Student: The target is a response regulator receiver protein from Alphaproteobacteria.

Target sequence: MPEPLERILYLEDVQAIADLAVMALEDIAGFQVRHADRGAKALASLDSFRPQLCLFDVMVPDMDGPETLRQIRATAGHAGMPAIFITAKAQAHEQEKYAHMDILGVIAKPFDPISLGDTIREMWAKAGLGA

Starting binder: EEEEEEEEVEEELEAASDEFESPEEFETYKEQLRAMLAFKRTYKRYRRSGGDSELRRELKRHLRRINRLLRRLMEMRKERRRERERRR

Structure prediction before any mutation:
């Protein structure tokens, strides 16, 4: 049975962007969101939050989004963690850059708060993870 | 209710004030939070109305303001990064 998407781990270091995204994901789209402003905090949230999807900004200080995803997937039980990257550079060559990481897709910034959740649900469904 | 929501914004602003390196950046962030509050209030009314077209247009106006403020924040952050990289 496909699993409905409910819990999203969100990595974003810019508070103003995170505030907008959390409003879009929680208040508009109805997801449960755990926001982390650094990769280490995202990793620390795995047991308590048990995310179904990682929504990660690529450019985050210290440990960037791709490295954070790699470390999450190296954690027992999370090898296949679904992920979507958010980036200001959503051009075709940026998507090719991450093709080896088996992600669901890339979302360009700035995103539309009204449609962000629908975009994520479409990617989730296309991957065969939900109805 | 509106007074409680505005008070809640002020509390978040006080908690966030130390995270900004410039007064101009902090003021812009405060404006963005206020615009987001207005968007949320309008969104609640829009949902209750079943999708009223005038409220939808109001949502778009708030969203344009939010996006303009966010672009200013990002430009100010980029300029600070460039200035740090040029200092040596």
């Amino acid at each position: 049975m496909p699993e409905p998407l409910e819990r999203i781990l969100y990595l974003e270091d810019v508070q103003a962007i995170a505030d907008l995204a959390v409003m879009a994901l929680e208040d508009i789209a109805g997801f449960q969101v755990r926001h982390a402003d650094r990769g280490a905090k995202a990793l620390a949230s795995l047991d308590s939050f048990r995310p179904q999807l990682c929504l990660f900004d690529v450019m985050v200080p210290d440990m960037d989004g791709p490295e954070t995803l790699r470390q999450i997937r190296a954690t027992a039980g999370h090898a296949g963690m679904p992920a979507i990257f958010i980036t200001a550079k959503a051009q075709a060559h940026e998507q090719e850059k991450y093709a080896h990481m088996d992600i669901l897709g890339v979302i360009a910034k700035p995103f539309d708060p009204i449609s962000l959740g629908d975009t994520i649900r479409e990617m989730w469904a296309k991957a065969g993870l939900g109805a | 209710e509106e007074e409680e929501e505005e008070e809640e914004v002020e509390e978040e602003l006080e908690a966030a004030s130390d995270e900004f390196e410039s007064p101009e950046e902090f003021e812009t962030y405060k404006e963005q939070l206020r615009a987001m509050l207005a968007f949320k209030r309008t969104y609640k009314r829009y949902r209750r109305s079943g999708g009223d077209s005038e409220l939808r247009r109001e949502l778009k106006r708030h969203l344009r303001r939010i996006n303009r403020l966010l672009r200013r924040l990002m430009e100010m952050r980029k300029e600070r990064r460039r200035e740090r990289e040029r200092r040596r």

None of these binders has been made or tested, so every structure and outcome is a prediction.

How would p.Leu33Pro with p.Lys40Leu change the binder's engagement? Leu33 grazes target Asp19, while Lys40 lies against target Met23 and forms a salt bridge with Asp27.

Tutor: Predicted engagement weakens sharply, and no reliable pose emerges. Proline may disrupt helix 2, and leucine cannot form the salt bridge; either could be responsible.

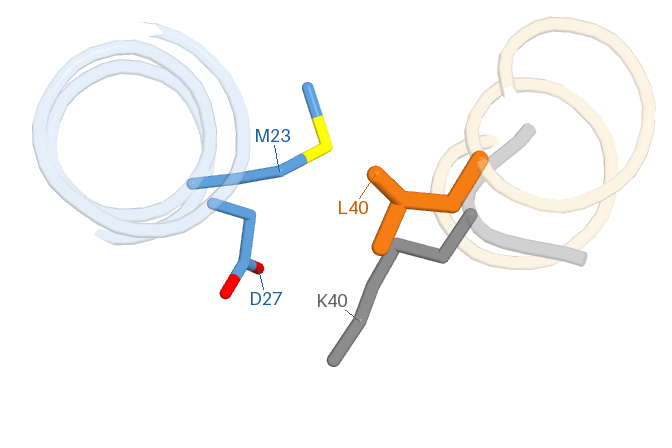
Position 40 with p.Lys40Leu beside target Met23 and Asp27, with the old side chain gray, the new one orange and target residues blue. The close-ups each come from a single predicted structure, whose polar contacts are dashed; the text counts only contacts that most of the models share.

Student: Do p.Ile66Tyr and p.Arg77Met improve recognition? In helix 3, Ile66 touches target Leu20 and Arg77 touches target Val14.

Tutor: No, predicted recognition worsens. Tyr66 keeps Leu20 and hydrogen-bonds to the backbone of target Ala16, but Met77 loses contact and the binder shifts. Tyrosine's bulk may displace neighboring contacts.

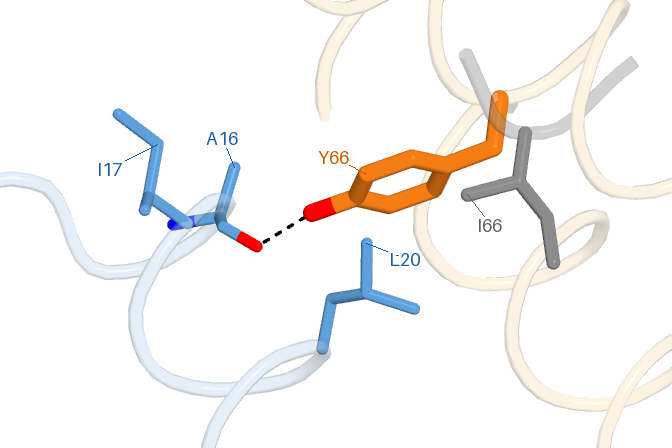
The p.Ile66Tyr site with target Ala16, Ile17 and Leu20.

Student: Gain, loss or no change from p.Glu12Met and p.Leu13Val? Neither helix 1 residue has a lasting target contact.

Tutor: A predicted gain, so this variant becomes the parent sequence. Met12 rests against target Asp19, while Val13 makes no stable contact. Removing a negative charge near that aspartate may help, though neither mutation is assessed alone.

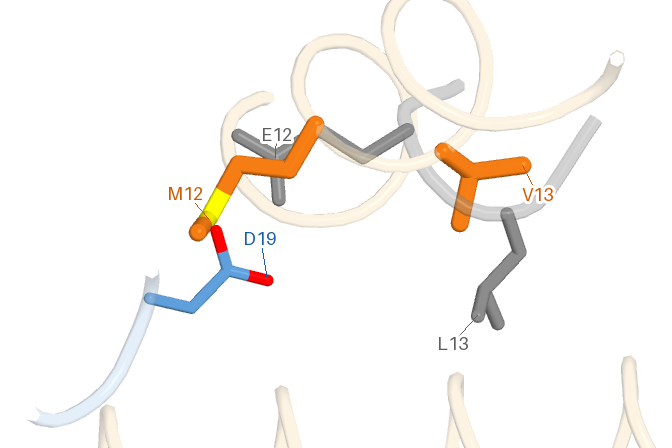
The p.Leu13Val and p.Glu12Met sites with target Asp19.

Student: Weaker or stronger with p.Gln32Phe and p.Lys78Arg? Gln32, in helix 2, hydrogen-bonds to the backbone of target Ala16; Lys78 has no regular partner.

Tutor: Stronger in the prediction, and both are carried forward. Phe32 lies against Ala16, while Arg78 remains unengaged. Covering the small alanine with a ring may outweigh the lost hydrogen bond.

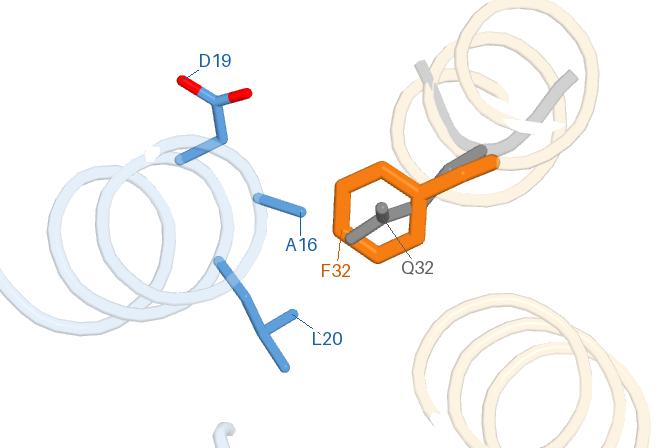
The p.Gln32Phe site with target Ala16, Asp19 and Leu20.

Student: Do p.Ser53Pro, p.His62Tyr, p.Met74Thr and p.Arg77His make the binder stick better? In this parent sequence, Met74 touches target Val14 and Arg77 forms a salt bridge with target Asp13. The other two lack steady contacts.

Tutor: Yes, predicted binding improves, and all four join the parent sequence. His77 hydrogen-bonds to Asp13 and nestles against it and Val14. Thr74 only brushes target Val14 and Ile17, binder Arg81 reaches target Pro61, and Pro53 and Tyr62 stay uninvolved. Shorter side chains may let helix 3 settle better, but the credit is shared.

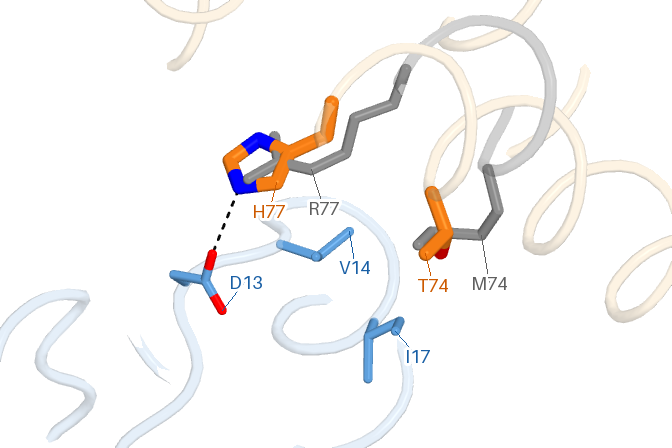
The p.Arg77His and p.Met74Thr sites with target Asp13, Val14 and Ile17.

Student: How would p.Phe32Met, p.Met36Glu, p.Leu63Pro and p.Leu73Met change engagement? On the target, Phe32 covers Ala16 and Asp19, Met36 spans Asp19, Leu20 and Met23, Leu63 meets Pro113, and Leu73 skims Ala16.

Tutor: Predicted engagement falls steeply, leaving no dependable pose. Glu36 would bring negative charge onto a greasy patch beside an aspartate, and Pro63 could distort helix 3.

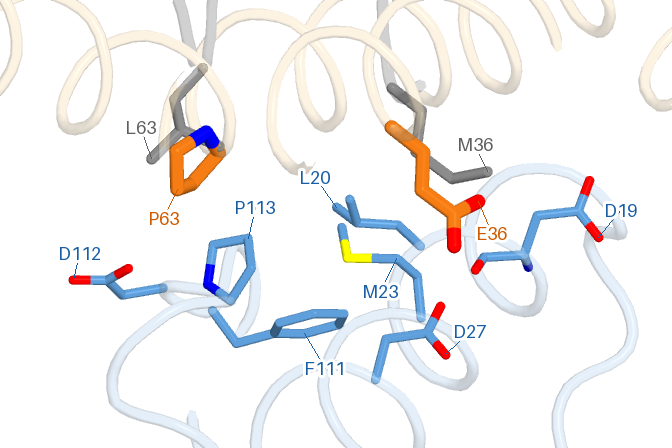
The p.Met36Glu and p.Leu63Pro sites, overlaid on the parent sequence's pose, near target Asp19, Leu20, Met23 and Pro113.

Student: Do p.Lys40Arg and p.Ile66Arg improve recognition? Lys40 still contacts target Met23 and Asp27, and Ile66 sits on target Leu20.

Tutor: No, predicted recognition is far worse. Both arginines retain those contacts, salt bridge included, though binder Phe32 loses target Asp19 and binder Arg81 loses target Pro61. Charge beside the nonpolar Leu20 may be costly, but the contacts hardly explain so large a drop.

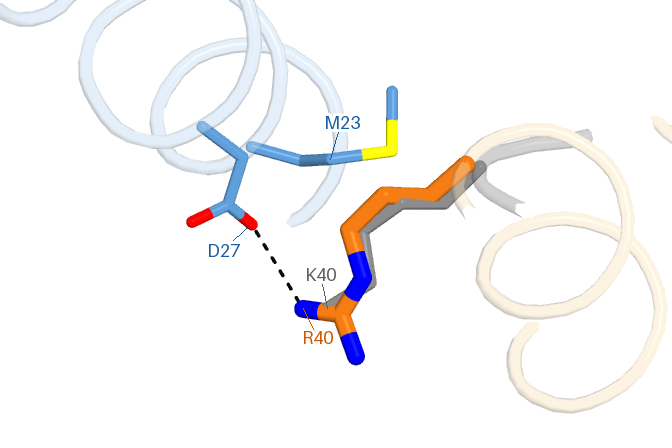
The p.Lys40Arg site with target Met23 and Asp27.

Student: Gain, loss or no change from p.Tyr29Lys and p.Arg81Lys? Tyr29 touches target Ala16 and hydrogen-bonds to Asp19; Arg81 leans on target Pro61.

Tutor: A predicted loss. Lys29 disengages, and binder Met12 and Phe32 also lose Asp19. Lys81 forms a salt bridge with target Asp13 but approaches the like-charged target Arg38. That bridge probably cannot offset the lost packing and nearby repulsion.

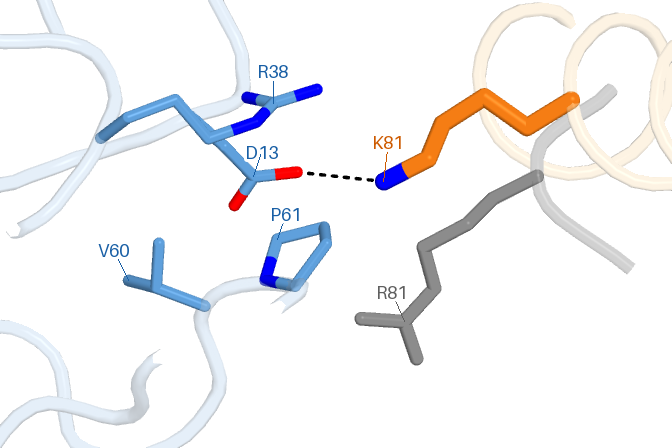
The p.Arg81Lys site with target Asp13, Arg38, Val60 and Pro61.

Student: Weaker or stronger with p.Met12His, p.Phe32Leu, p.Phe39Ile and p.Thr74Leu? On the target, Met12 touches Asp19, Phe32 covers Ala16 and Asp19, Phe39 sits among Met23, Pro113 and Ile114, and Thr74 brushes Val14 and Ile17.

Tutor: Much weaker by prediction, with no trustworthy pose. Replacing both rings with smaller side chains may leave gaps, although the four mutations cannot be separated.

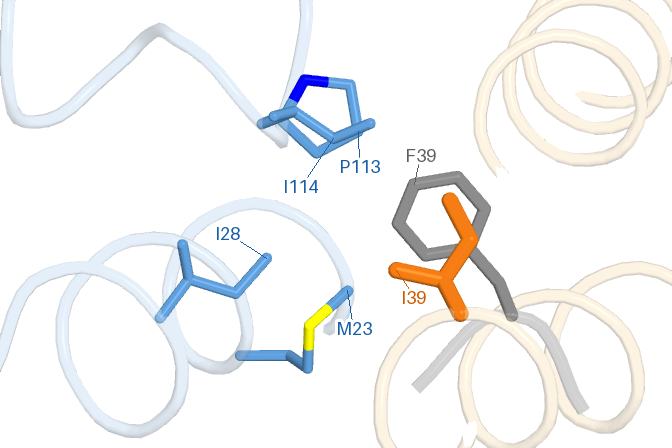
The p.Phe39Ile site with target Met23, Ile28, Pro113 and Ile114.

Student: Do p.Glu19Ser, p.Tyr29Trp, p.Phe32His and p.Leu59Val make it stick better? Binder Glu19 is near the like-charged target Asp37, Tyr29 and Phe32 share target Ala16 and Asp19, and Leu59 grazes target Ile114.

Tutor: No, predicted binding is much worse. Ser19 removes the repulsion and Val59 changes little. Trp29 keeps the Asp19 hydrogen bond but leaves Ala16, while His32 touches Ala16 and bonds to its backbone but leaves Asp19. Poorer packing here may be the cost.

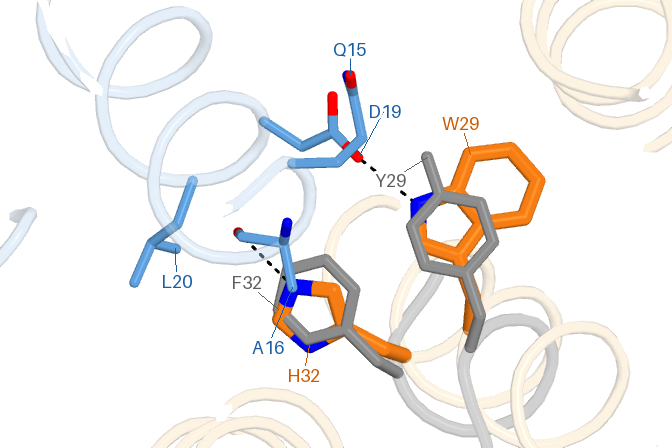
The p.Tyr29Trp and p.Phe32His sites with target Gln15, Ala16, Asp19 and Leu20.

Student: How would p.Ala16Val and p.Pro23Glu change engagement? Binder Ala16 just reaches target Gln15, and Pro23 has no steady partner.

Tutor: Predicted engagement is about the same, so the parent sequence stays. Val16 presses on Gln15, Glu23 remains unengaged, and binder Met12 loses target Asp19. These peripheral changes may be minor or may cancel.

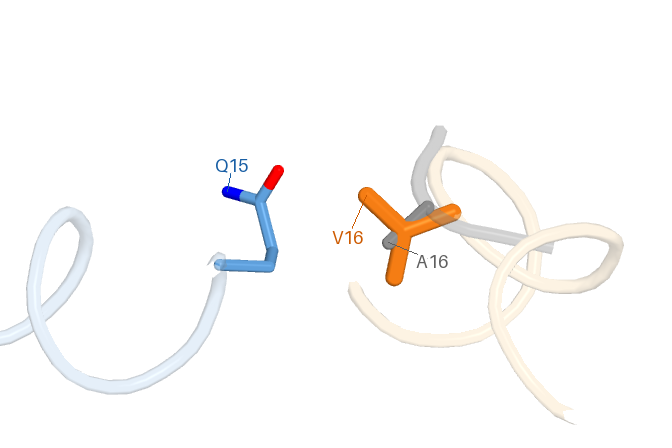
The p.Ala16Val site with target Gln15.

Student: Do p.Ser17Val, p.Phe32Asn, p.Arg81Glu and p.Arg88Gln improve recognition? Only Phe32, on target Ala16 and Asp19, and Arg81, on target Pro61, hold lasting contacts.

Tutor: No, predicted recognition is essentially unaffected, and none is kept. Asn32 scarcely reaches Ala16, but Glu81 keeps Pro61 and pairs with target Arg38, while binder Arg78 pairs with target Asp13. These salt bridges may compensate for the missing ring.

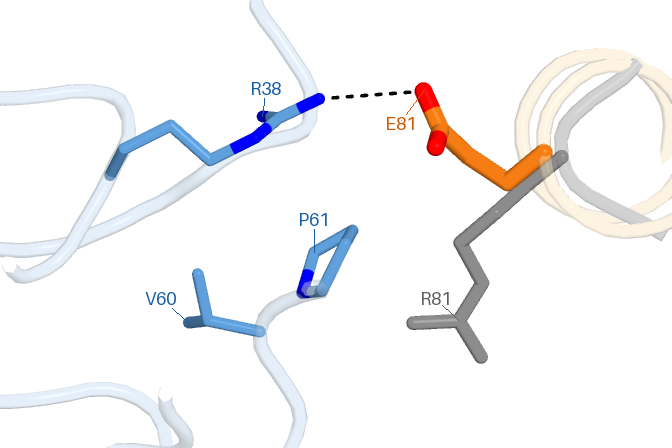
The p.Arg81Glu site with target Arg38, Val60 and Pro61.

Student: Gain, loss or no change from p.Arg71Lys and p.Arg72Ile? Neither helix 3 arginine consistently touches the target.

Tutor: No real change is predicted, and the parent sequence stands. The replacements also stay off the target, which probably explains it.

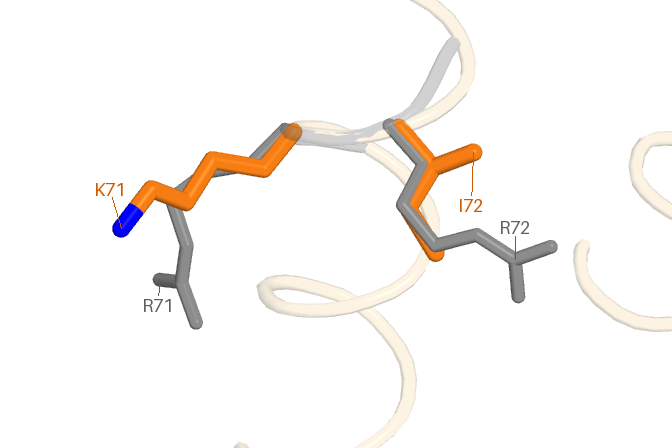
The p.Arg71Lys and p.Arg72Ile sites, with no target residue close enough to draw.

Student: Weaker or stronger with p.Ala16Thr and p.Leu63Trp? Binder Ala16 skims target Gln15, and Leu63 rests on target Pro113.

Tutor: Weaker, as modelled. Thr16 meets Gln15 and Trp63 spreads across target Leu20, Phe111 and Pro113, but binder His77 loses its packing against target Asp13. The large ring may disturb how helix 3 sits, so broader contact need not mean better fit.

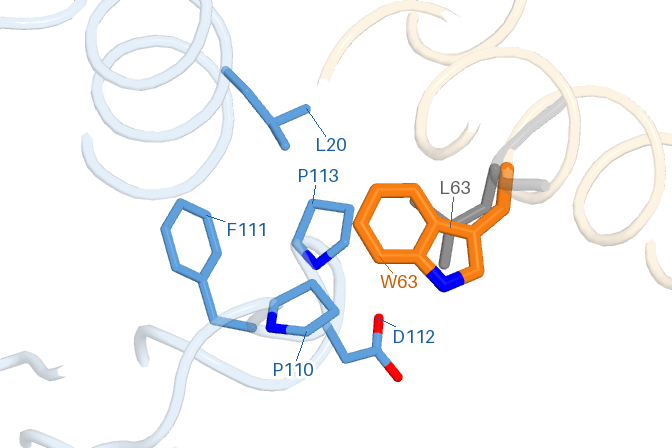
The p.Leu63Trp site with target Leu20, Pro110, Phe111, Asp112 and Pro113.

Student: Do p.Phe39Trp, p.Leu59Arg, p.Leu63Ala and p.Thr74Val make it stick better? On the target, Phe39 contacts Met23, Pro113 and Ile114, and Leu63 contacts Pro113. Leu59 grazes Ile114, and Thr74 grazes Val14 and Ile17.

Tutor: No, predicted binding stays roughly level, and the parent sequence remains. Trp39 adds target Ile28, Arg59 lies against Ile114 and Val74 against Ile17, while Ala63 loses contact. The added packing may balance that loss.

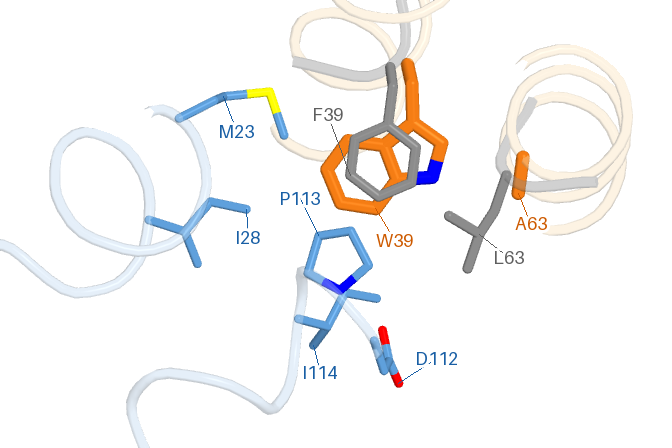
The p.Phe39Trp and p.Leu63Ala sites with target Met23, Ile28, Pro113 and Ile114.

Student: How would p.Phe32Leu with p.Leu73Met change engagement? Phe32 covers target Ala16 and Asp19, and Leu73 only skims that alanine.

Tutor: Predicted engagement weakens greatly. Both replacements touch Ala16, but binder residues 12 and 32 lose Asp19, and His77 packs less against target Asp13. Losing the ring may matter, yet the Asn32 variant holds level, so Met73 or the missing compensation could contribute.

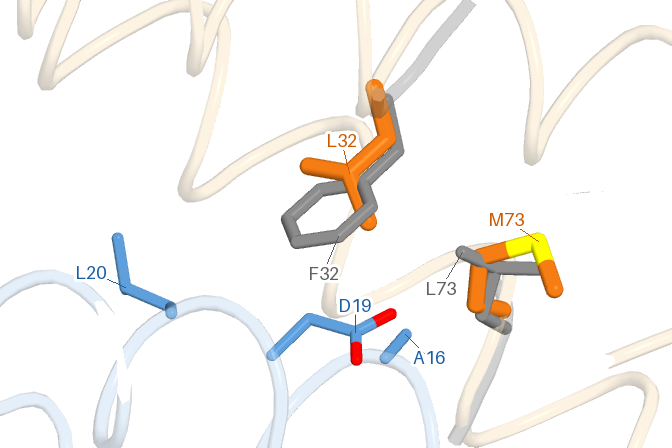
The p.Phe32Leu and p.Leu73Met sites with target Ala16, Asp19 and Leu20.

Student: Which design is best overall?

Tutor: The one carrying p.Glu12Met, p.Leu13Val, p.Gln32Phe, p.Ser53Pro, p.His62Tyr, p.Met74Thr, p.Arg77His and p.Lys78Arg. It is predicted to bind far better than the start, with a confidently modelled interface.

Final binder: EEEEEEEEVEEMVEAASDEFESPEEFETYKEFLRAMLAFKRTYKRYRRSGGDPELRRELKRYLRRINRLLRRLTEMHRERRRERERRR

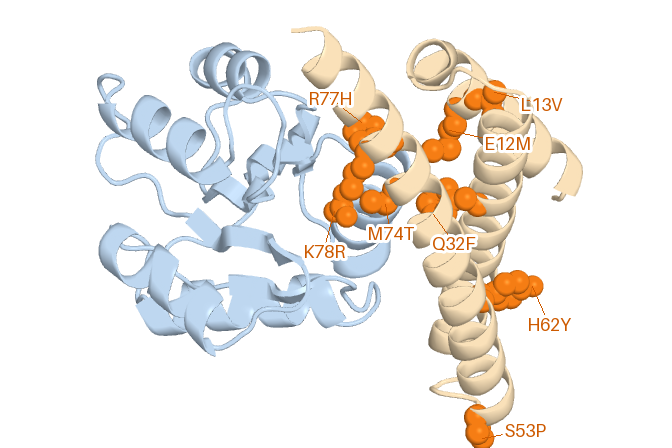
The whole final complex, with the target pale blue, the binder pale orange and side chains that differ from the start as orange spheres.

Student: What does this target want from a binder?

Tutor: The predictions favor a nonpolar face on helices 2 and 3, edged with polar partners. Binder Met36, Ile66 and Leu70 cover the target helix around Ala16, Ile17, Leu20 and Met23. A large aromatic at binder position 39, supported by Tyr43 and Leu63, suits the patch formed by target Met23, Ile28, Pro113 and Ile114.

Around target Ala16 and Asp19, they favor binder Tyr29, Phe32 and an uncharged Met12, although Phe32 appears replaceable alongside other changes. At the edges, binder Lys40 pairs with target Asp27, His77 with target Asp13, and Arg81 rests on target Pro61.

They disfavor proline within the contacting helical stretches, charge at binder positions 36 or 66, and extra bulk at 63 or 66. Since every variant combines mutations, these preferences remain inferences.